Substitutions in a minibinder against a Lacimicrobium YqcC-like protein

The target was the YqcC-like domain-containing protein from Lacimicrobium.

Target sequence: MSAVSSKHKQTLRLLGRLRLSLEQQALWQSVPPSSAELASEQPFCCDTLMFEQWLQFVFIPKMEALCQHQLPLPGHMSLLPMAEQAWPEHVRGSELMQTLHAFDQLYRQEP

Starting binder sequence: DLEREIERAYRRLERLARRTPSRRMRRRARLGAAFSSLAAQFATPAQMRSMIAILEEWIAELEREEQ

A model of the two together, with the target as the first chain:
């Protein structure tokens, strides 16, 4: 019970912030990638999807499902390196980047 | 298993990056951490094999540069 409630609630809040910030940056799209694009064998579909598409169509749905079904969350995650590679300087300092910082803080690996 | 192979490769890359620091090396080590942290929930076996191949290629490049 207690291990599920706090981190799951915080994650759901961050997922909502992530969606809103993607929408604010005009990075949320209504047309999903094709099944061929989603079937990429490269990490994060990096040869067929932009990072924001991976967030919208792979990351967010998976994390929402884990929270909604009260399933175990990943022990740690690191999203910022991909975001920093994918997005230009003017995105830095934005709500979008702040949200990803918050994700990485919530999911940081303890030394 | 593939997850453990990713973690082993990431840890080796991280150690090499500490010995020979550069902006490129720090970026690659951070990307390796992302691979290791996300693979179990977000990668297919084929994608995990690709992650391993990428990490091993980066390690080999570094080892050649240290010679």
């Amino acid at each position: 019970m207690s291990a599920v409630s706090s981190k799951h609630k915080q994650t759901l809040r961050l997922l909502g912030r992530l969606r809103l910030s993607l929408e604010q940056q005009a990075l949320w799209q209504s047309v999903p990638p094709s099944s061929a694009e989603l079937a990429s064998e490269q990490p994060f579909c990096c040869d067929t999807l932009m990072f924001e598409q991976w967030l919208q169509f792979v990351f967010i749905p998976k994390m929402e499902a884990l929270c909604q079904h009260q399933l175990p969350l990943p022990g740690h995650m690191s999203l910022l390196p991909m975001a920093e590679q994918a997005w230009p300087e003017h995105v830095r300092g934005s709500e979008l980047m702040q949200t990803l910082h918050a994700f990485d803080q919530l999911y940081r690996q303890e030394p | 298993d593939l997850e453990r192979e990713i973690e082993r490769a990431y840890r080796r890359l991280e150690r090499l990056a500490r010995r020979t620091p550069s902006r490129r090396m720090r970026r690659r080590a951070r990307l390796g951490a992302a691979f290791s942290s996300l693979a179990a929930q977000f990668a297919t076996p084929a994608q995990m094999r690709s992650m391993i191949a990428i990490l091993e290629e980066w390690i080999a490049e570094l080892e050649r540069e240290e010679q």

All structures and effects on binding were computed, not measured.

The first mutant, S50Y/I54M, altered the binder's third helix, where S50 had hydrogen-bonded to target Q42 and both residues had rested on target P43. It underperformed the starting design in silico. Y50 lay against Q42 and P43 without the hydrogen bond, M54 made no steady contact, and binder F35 lost P43. This target loop may suit the original, more compact side chains.

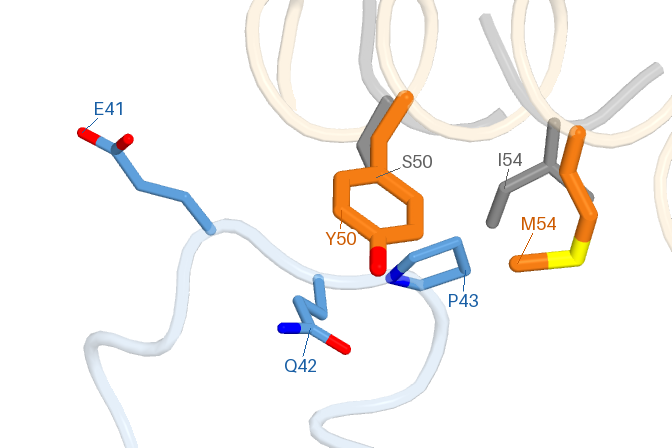
S50Y/I54M beside target E41, Q42 and P43, with old side chains gray, new ones orange and target residues blue. The close-ups each come from a single predicted structure, whose polar contacts are dashed; the text follows the consensus of the predictions, so the two can differ.

A34M/L38V lay in the binder's second helix. A34 had only grazed target F44, S78 and M82, while L38 had packed against target F44, M77 and L79. The pair was predicted to destabilize the complex severely. M34 reached F44, S78, L79 and M82, but V38 kept only F44, and binder S37 lost its hydrogen bond to the target S78 backbone. Valine was probably too short, and methionine may have held the helix away from the target.

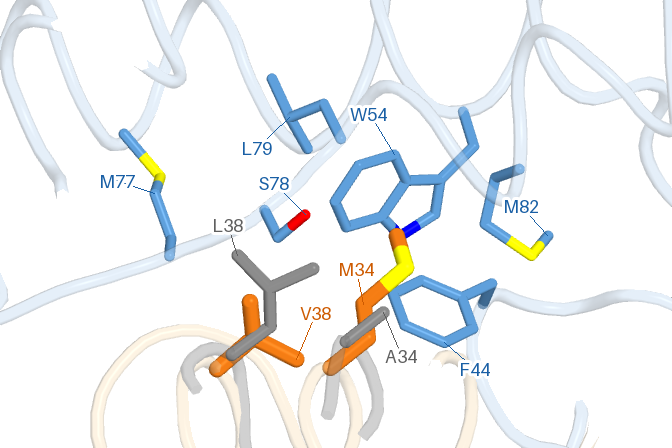
A34M/L38V with target F44, M77, S78, L79 and M82.

R11K/A34Y combined a first-helix position that had no steady target contact with the lightly touching A34. This mutant scored far below the parent sequence. K11 stayed out of contact, and Y34 pressed on target F44, L79 and M82, while binder L31 lost target P81 and binder L38 lost L79. The ring likely displaced its neighbors.

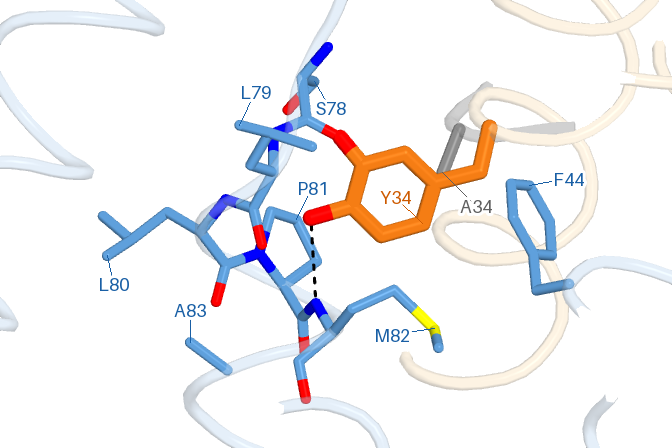
A34Y among target F44, L79, P81 and M82.

Q41V replaced a second-helix glutamine that had leaned on target P74. The predicted stability of the complex was essentially unchanged, and the substitution was not kept. Valine touched target K62 as well as P74, so the glutamine amide appeared dispensable, but the added contact brought no evident benefit.

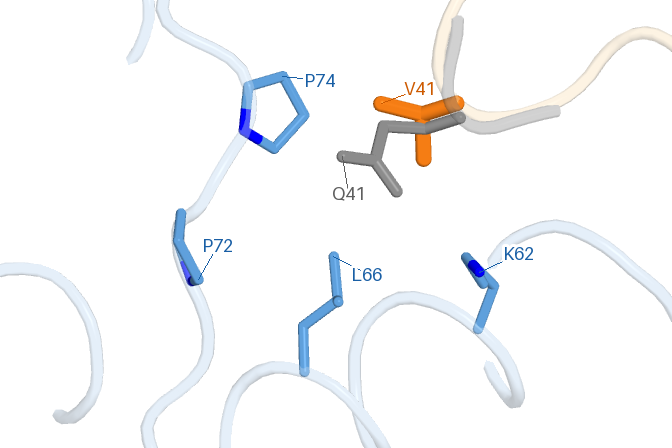
Q41V near target K62, L66 and P74.

Q41S/F42L changed the same glutamine and the adjacent phenylalanine, which had sat against target W54, F59, K62 and M63. The mutant scored below the parent sequence. S41 retained P74, but L42 no longer reached M63, and binder L38 and M51 lost target L79 and F44, respectively. Leucine may have underfilled this largely hydrophobic site.

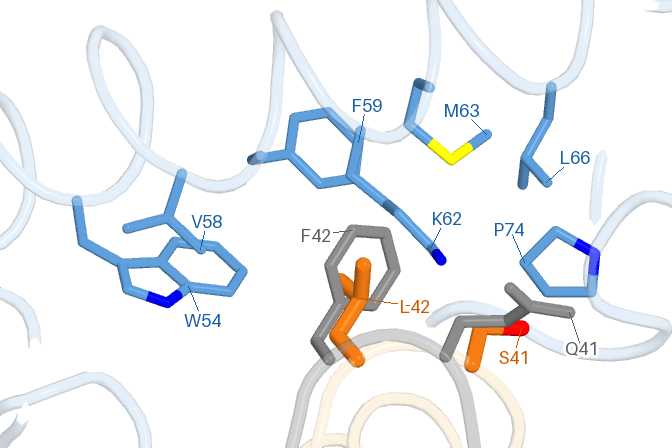
Q41S/F42L with target W54, F59, K62, M63 and P74.

In L31R/S37Y, the original second-helix leucine had covered target P81, M82 and Q85, and the serine had touched target H76 and M77 while hydrogen-bonding to the S78 backbone. A large destabilization was predicted. R31 only brushed Q85, which binder R27 now contacted, and Y37 lay on H76 and S78 without the hydrogen bond. Lost hydrophobic packing, the lost bond or both could have been responsible.

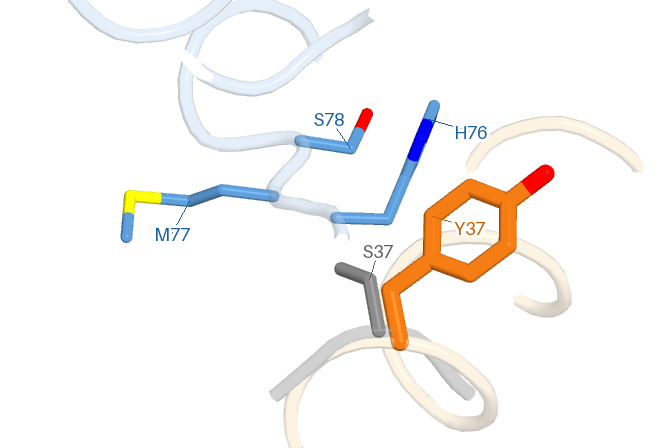
S37Y beside target H76, M77 and S78.

M25H/L31I paired a second-helix methionine lacking steady target contact with the leucine over target P81, M82 and Q85. It outperformed the starting design in silico and became the parent sequence. H25 stayed off the interface, I31 touched only M82, and binder A34 settled onto M82 too, although binder M51 lost target F44. A closer fit around M82 was plausible, but the contacts did not clearly explain the gain or assign it to either substitution.

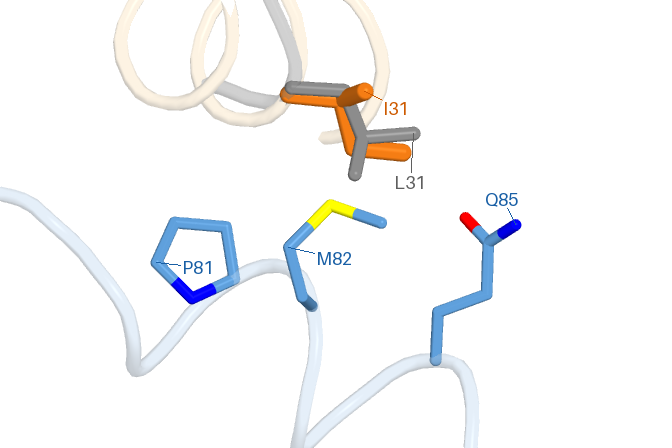
L31I facing target P81, M82 and Q85.

S37Y/F42Q replaced both the serine bonded to the target S78 backbone and the phenylalanine set against target W54, F59, K62 and M63. The mutant scored far below the parent sequence. No reliable binding arrangement emerged, so new contacts could not be assigned. A bulky ring at the serine's site and a polar amide in a hydrophobic one were both plausible causes.

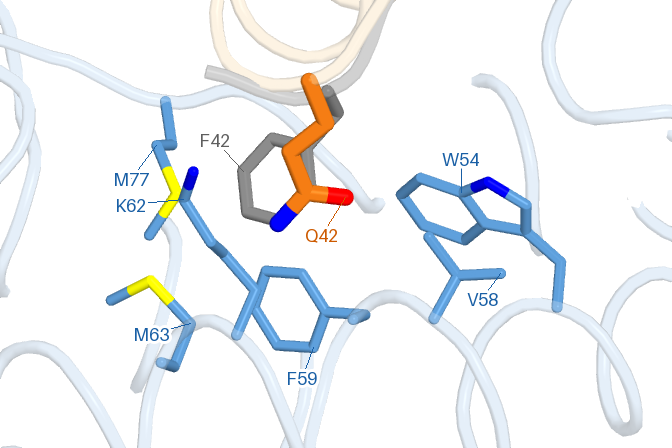
F42Q, overlaid on the parent's pose, with target W54, F59, K62 and M63.

R30K/I31W changed adjacent second-helix residues. R30 had packed on target P81 and formed a salt bridge with target E84, and I31 had touched target M82. In silico, the mutant underperformed by a wide margin. K30 kept P81 but not the salt bridge, while W31 spread across target F44, M82 and Q85. The shorter lysine may have reached E84 poorly, and the indole may have been too large.

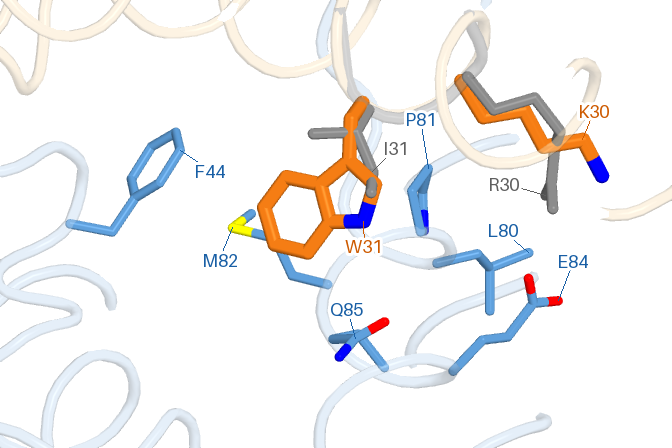
R30K/I31W with target F44, P81, M82, E84 and Q85.

F35L/A46F involved second-helix F35, which had rested on target P43 and F44, and third-helix A46, which had touched target E41. The substitutions were predicted to destabilize the complex strongly. Both new residues kept the same partners, but the hydrogen bond from binder S50 moved from target Q42 to the E41 backbone. Weaker packing by leucine or crowding by F46 might have altered the fit against this loop.

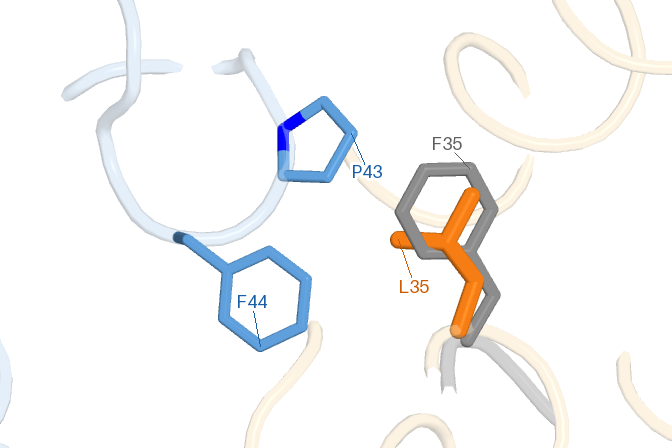
F35L against target P43 and F44.

F35A/I54M removed the ring over target P43 and F44 along with the isoleucine on P43. It scored below the parent sequence. A35 touched only F44, M54 had no steady contact, and binder S50 again switched to the target E41 backbone. Binder I31 and A34 gained target P81 and S78, respectively, which apparently did not make up for the packing lost at P43.

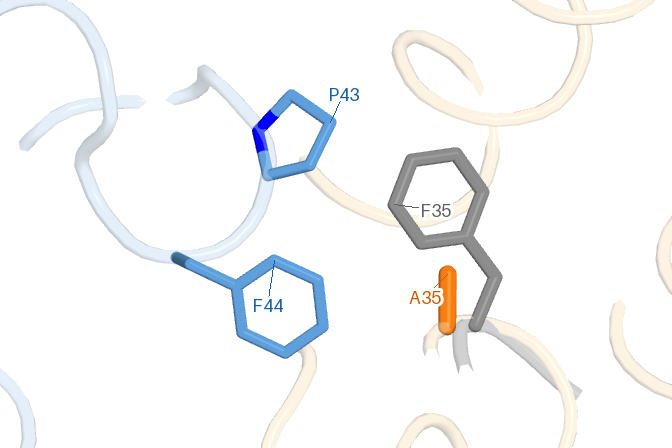
F35A beside target P43 and F44.

Q41T replaced the binder glutamine on target P74. This single substitution was predicted to stabilize the complex and was carried forward. T41 contacted target K62 and P74, and binder F42 additionally reached target M77. A short, branched side chain may have let the phenylalanine seat better. Valine had touched the same partners without benefit in an earlier parent, so the hydroxyl may have mattered, although it showed no hydrogen bond to the target.

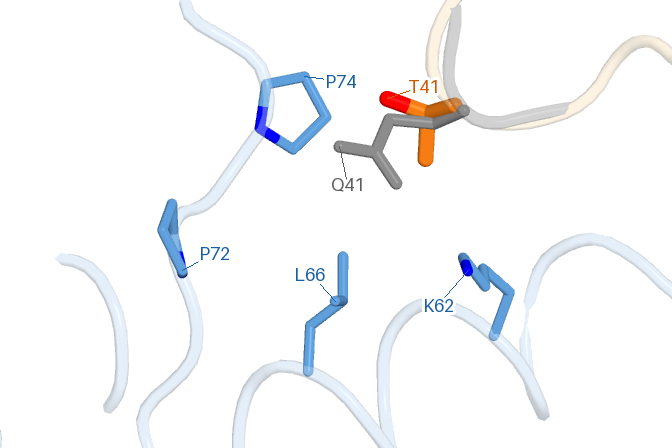
Q41T near target K62, L66 and P74.

R30M/A34Y replaced the arginine paired with target E84 and the alanine now resting on target M82. The mutant fell far below the parent sequence in silico. M30 kept target P81 but could not form a salt bridge. Y34 contacted target F44, S78, L79 and M82, while binder L38 lost L79 and binder F42 lost target M77. As with the earlier enlargements of A34, new contacts seemed to come at the neighbors' expense.

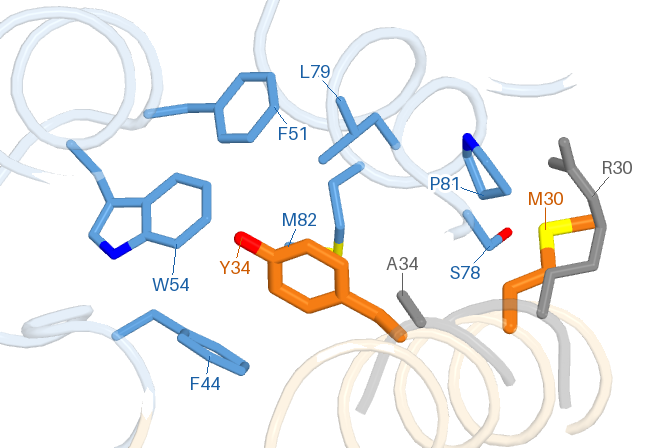
R30M/A34Y with target F44, S78, L79, P81 and M82.

A33E/E56R changed a second-helix alanine that had scarcely touched target S78 and a third-helix glutamate with no steady target contact. It scored above the parent sequence and replaced it. E33 hydrogen-bonded to target H76 and packed against H76 and S78, whereas R56 remained out of contact. A carboxylate able to reach the histidine was a likely source of the gain, though neither substitution was tested alone.

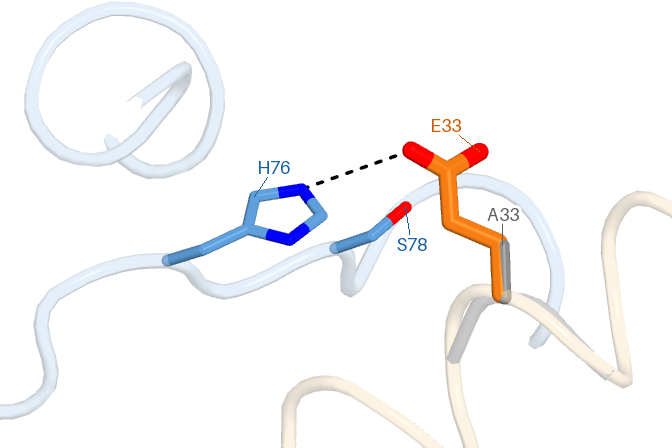
A33E beside target H76 and S78.

I31R/F35L exchanged the isoleucine on target M82 and the phenylalanine on target P43 and F44. The mutant underperformed in silico. R31 left M82 to contact and hydrogen-bond with target Q85, and L35 kept P43 and F44. The new polar bond probably did not compensate for reduced hydrophobic packing at one or both positions.

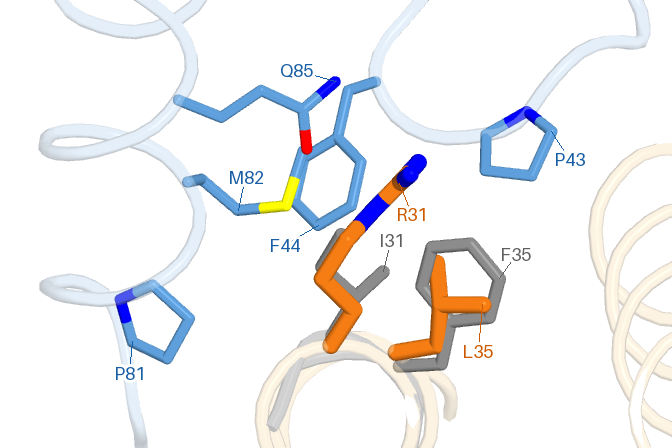
I31R/F35L with target P43, F44, M82 and Q85.

F42L, made on its own, replaced the ring that by then contacted target W54, F59, K62, M63 and M77. It was predicted to destabilize the complex. Leucine lost both methionines, and binder L38 lost target L79. This supported the inference that the site needed the larger aromatic side chain, and suggested that F42L could account for the earlier Q41S/F42L result.

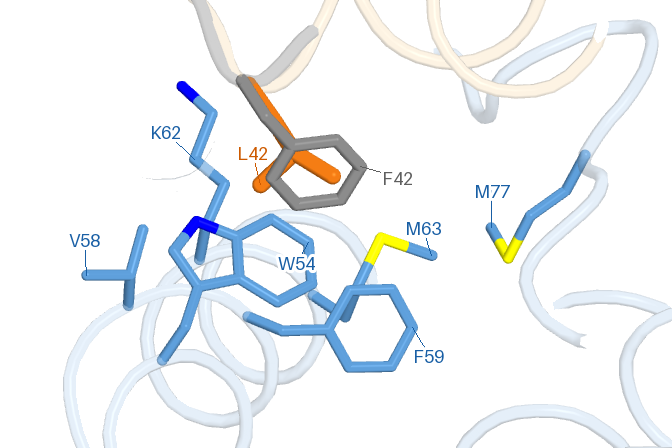
F42L among target W54, F59, K62, M63 and M77.

R24K/S37T altered a second-helix arginine without steady target contact and the serine that touched target H76 and M77 and bonded to the S78 backbone. The mutant scored about level with the parent sequence and was not adopted. K24 made no steady contact, and T37 preserved the serine's interactions, although binder E33 lost its hydrogen bond to H76. A small hydroxyl-bearing residue thus appeared sufficient at position 37, and the E33 bond alone might not explain the gain from A33E/E56R.

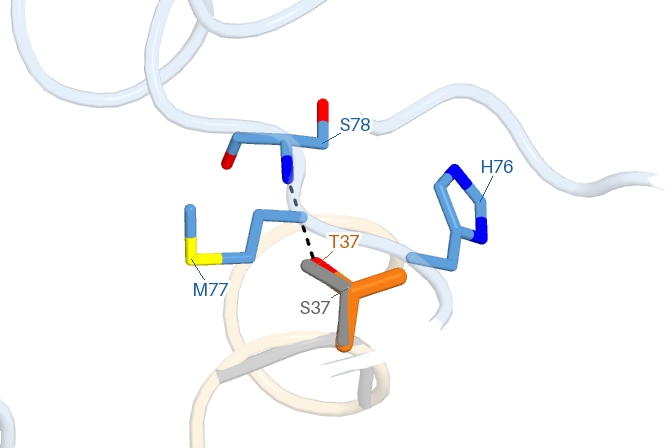
S37T beside target H76, M77 and S78.

I31N/M51L replaced the isoleucine on target M82 and a third-helix methionine on target P43. Marked destabilization of the complex was predicted. L51 retained P43, but N31 only skimmed target P81 and Q85. Nearby contacts shifted: binder A34 moved from M82 to target S78, F35 traded P43 for M82, and E33 lost S78. A short polar residue likely served M82 poorly, though M51L may have contributed.

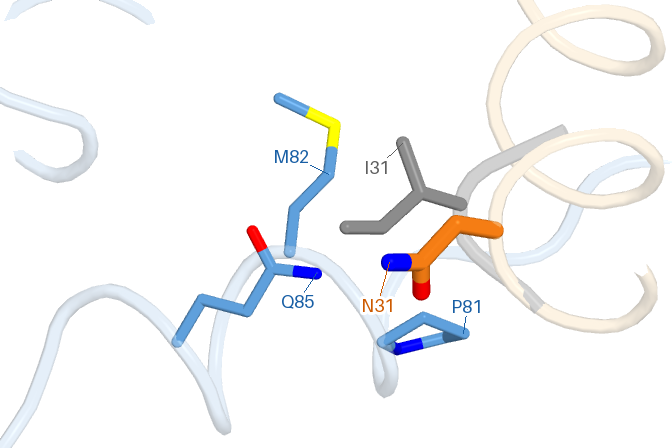
I31N facing target P81, M82 and Q85.

The best design carried M25H/L31I/A33E/Q41T/E56R. It far outperformed the starting design in silico, and its interface was predicted with confidence.

Final binder sequence: DLEREIERAYRRLERLARRTPSRRHRRRARIGEAFSSLAATFATPAQMRSMIAILREWIAELEREEQ

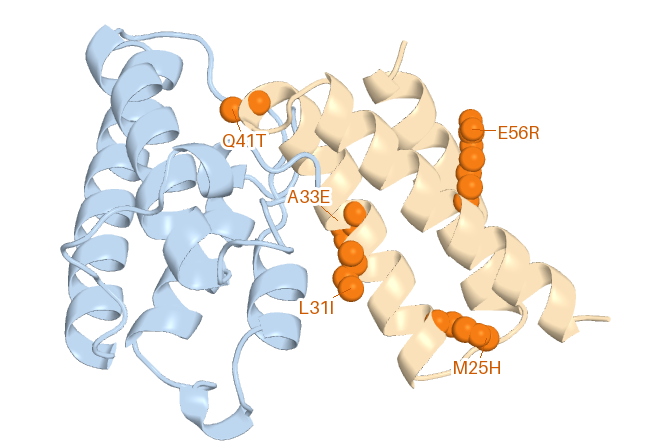
The final complex, with the target pale blue, the binder pale orange and side chains differing from the start shown as orange spheres.

Overall, the predictions favored a hydrophobic face on the binder's second helix: aromatic F42 against target W54, F59, K62, M63 and M77, L38 against target F44, M77 and L79, F35 over target P43 and F44, and I31 with a small A34 at target M82. Around this face, they favored a compact T41 by target K62 and P74, serine or threonine at 37 for the target S78 backbone, E33 near target H76, and R30 paired with target E84. On the third helix, A46, Q47, S50, M51 and I54 held the target loop from S40 to P43, with Q47 and S50 supplying hydrogen bonds.

The predictions disfavored shrinking binder F35, L38 or F42, placing bulky residues at 34, 37, 46 or 50, putting polar residues or tryptophan at 31, and giving up R30 or I54. Only the effects of Q41V, Q41T and F42L were isolated, so the other preferences were inferred from paired substitutions.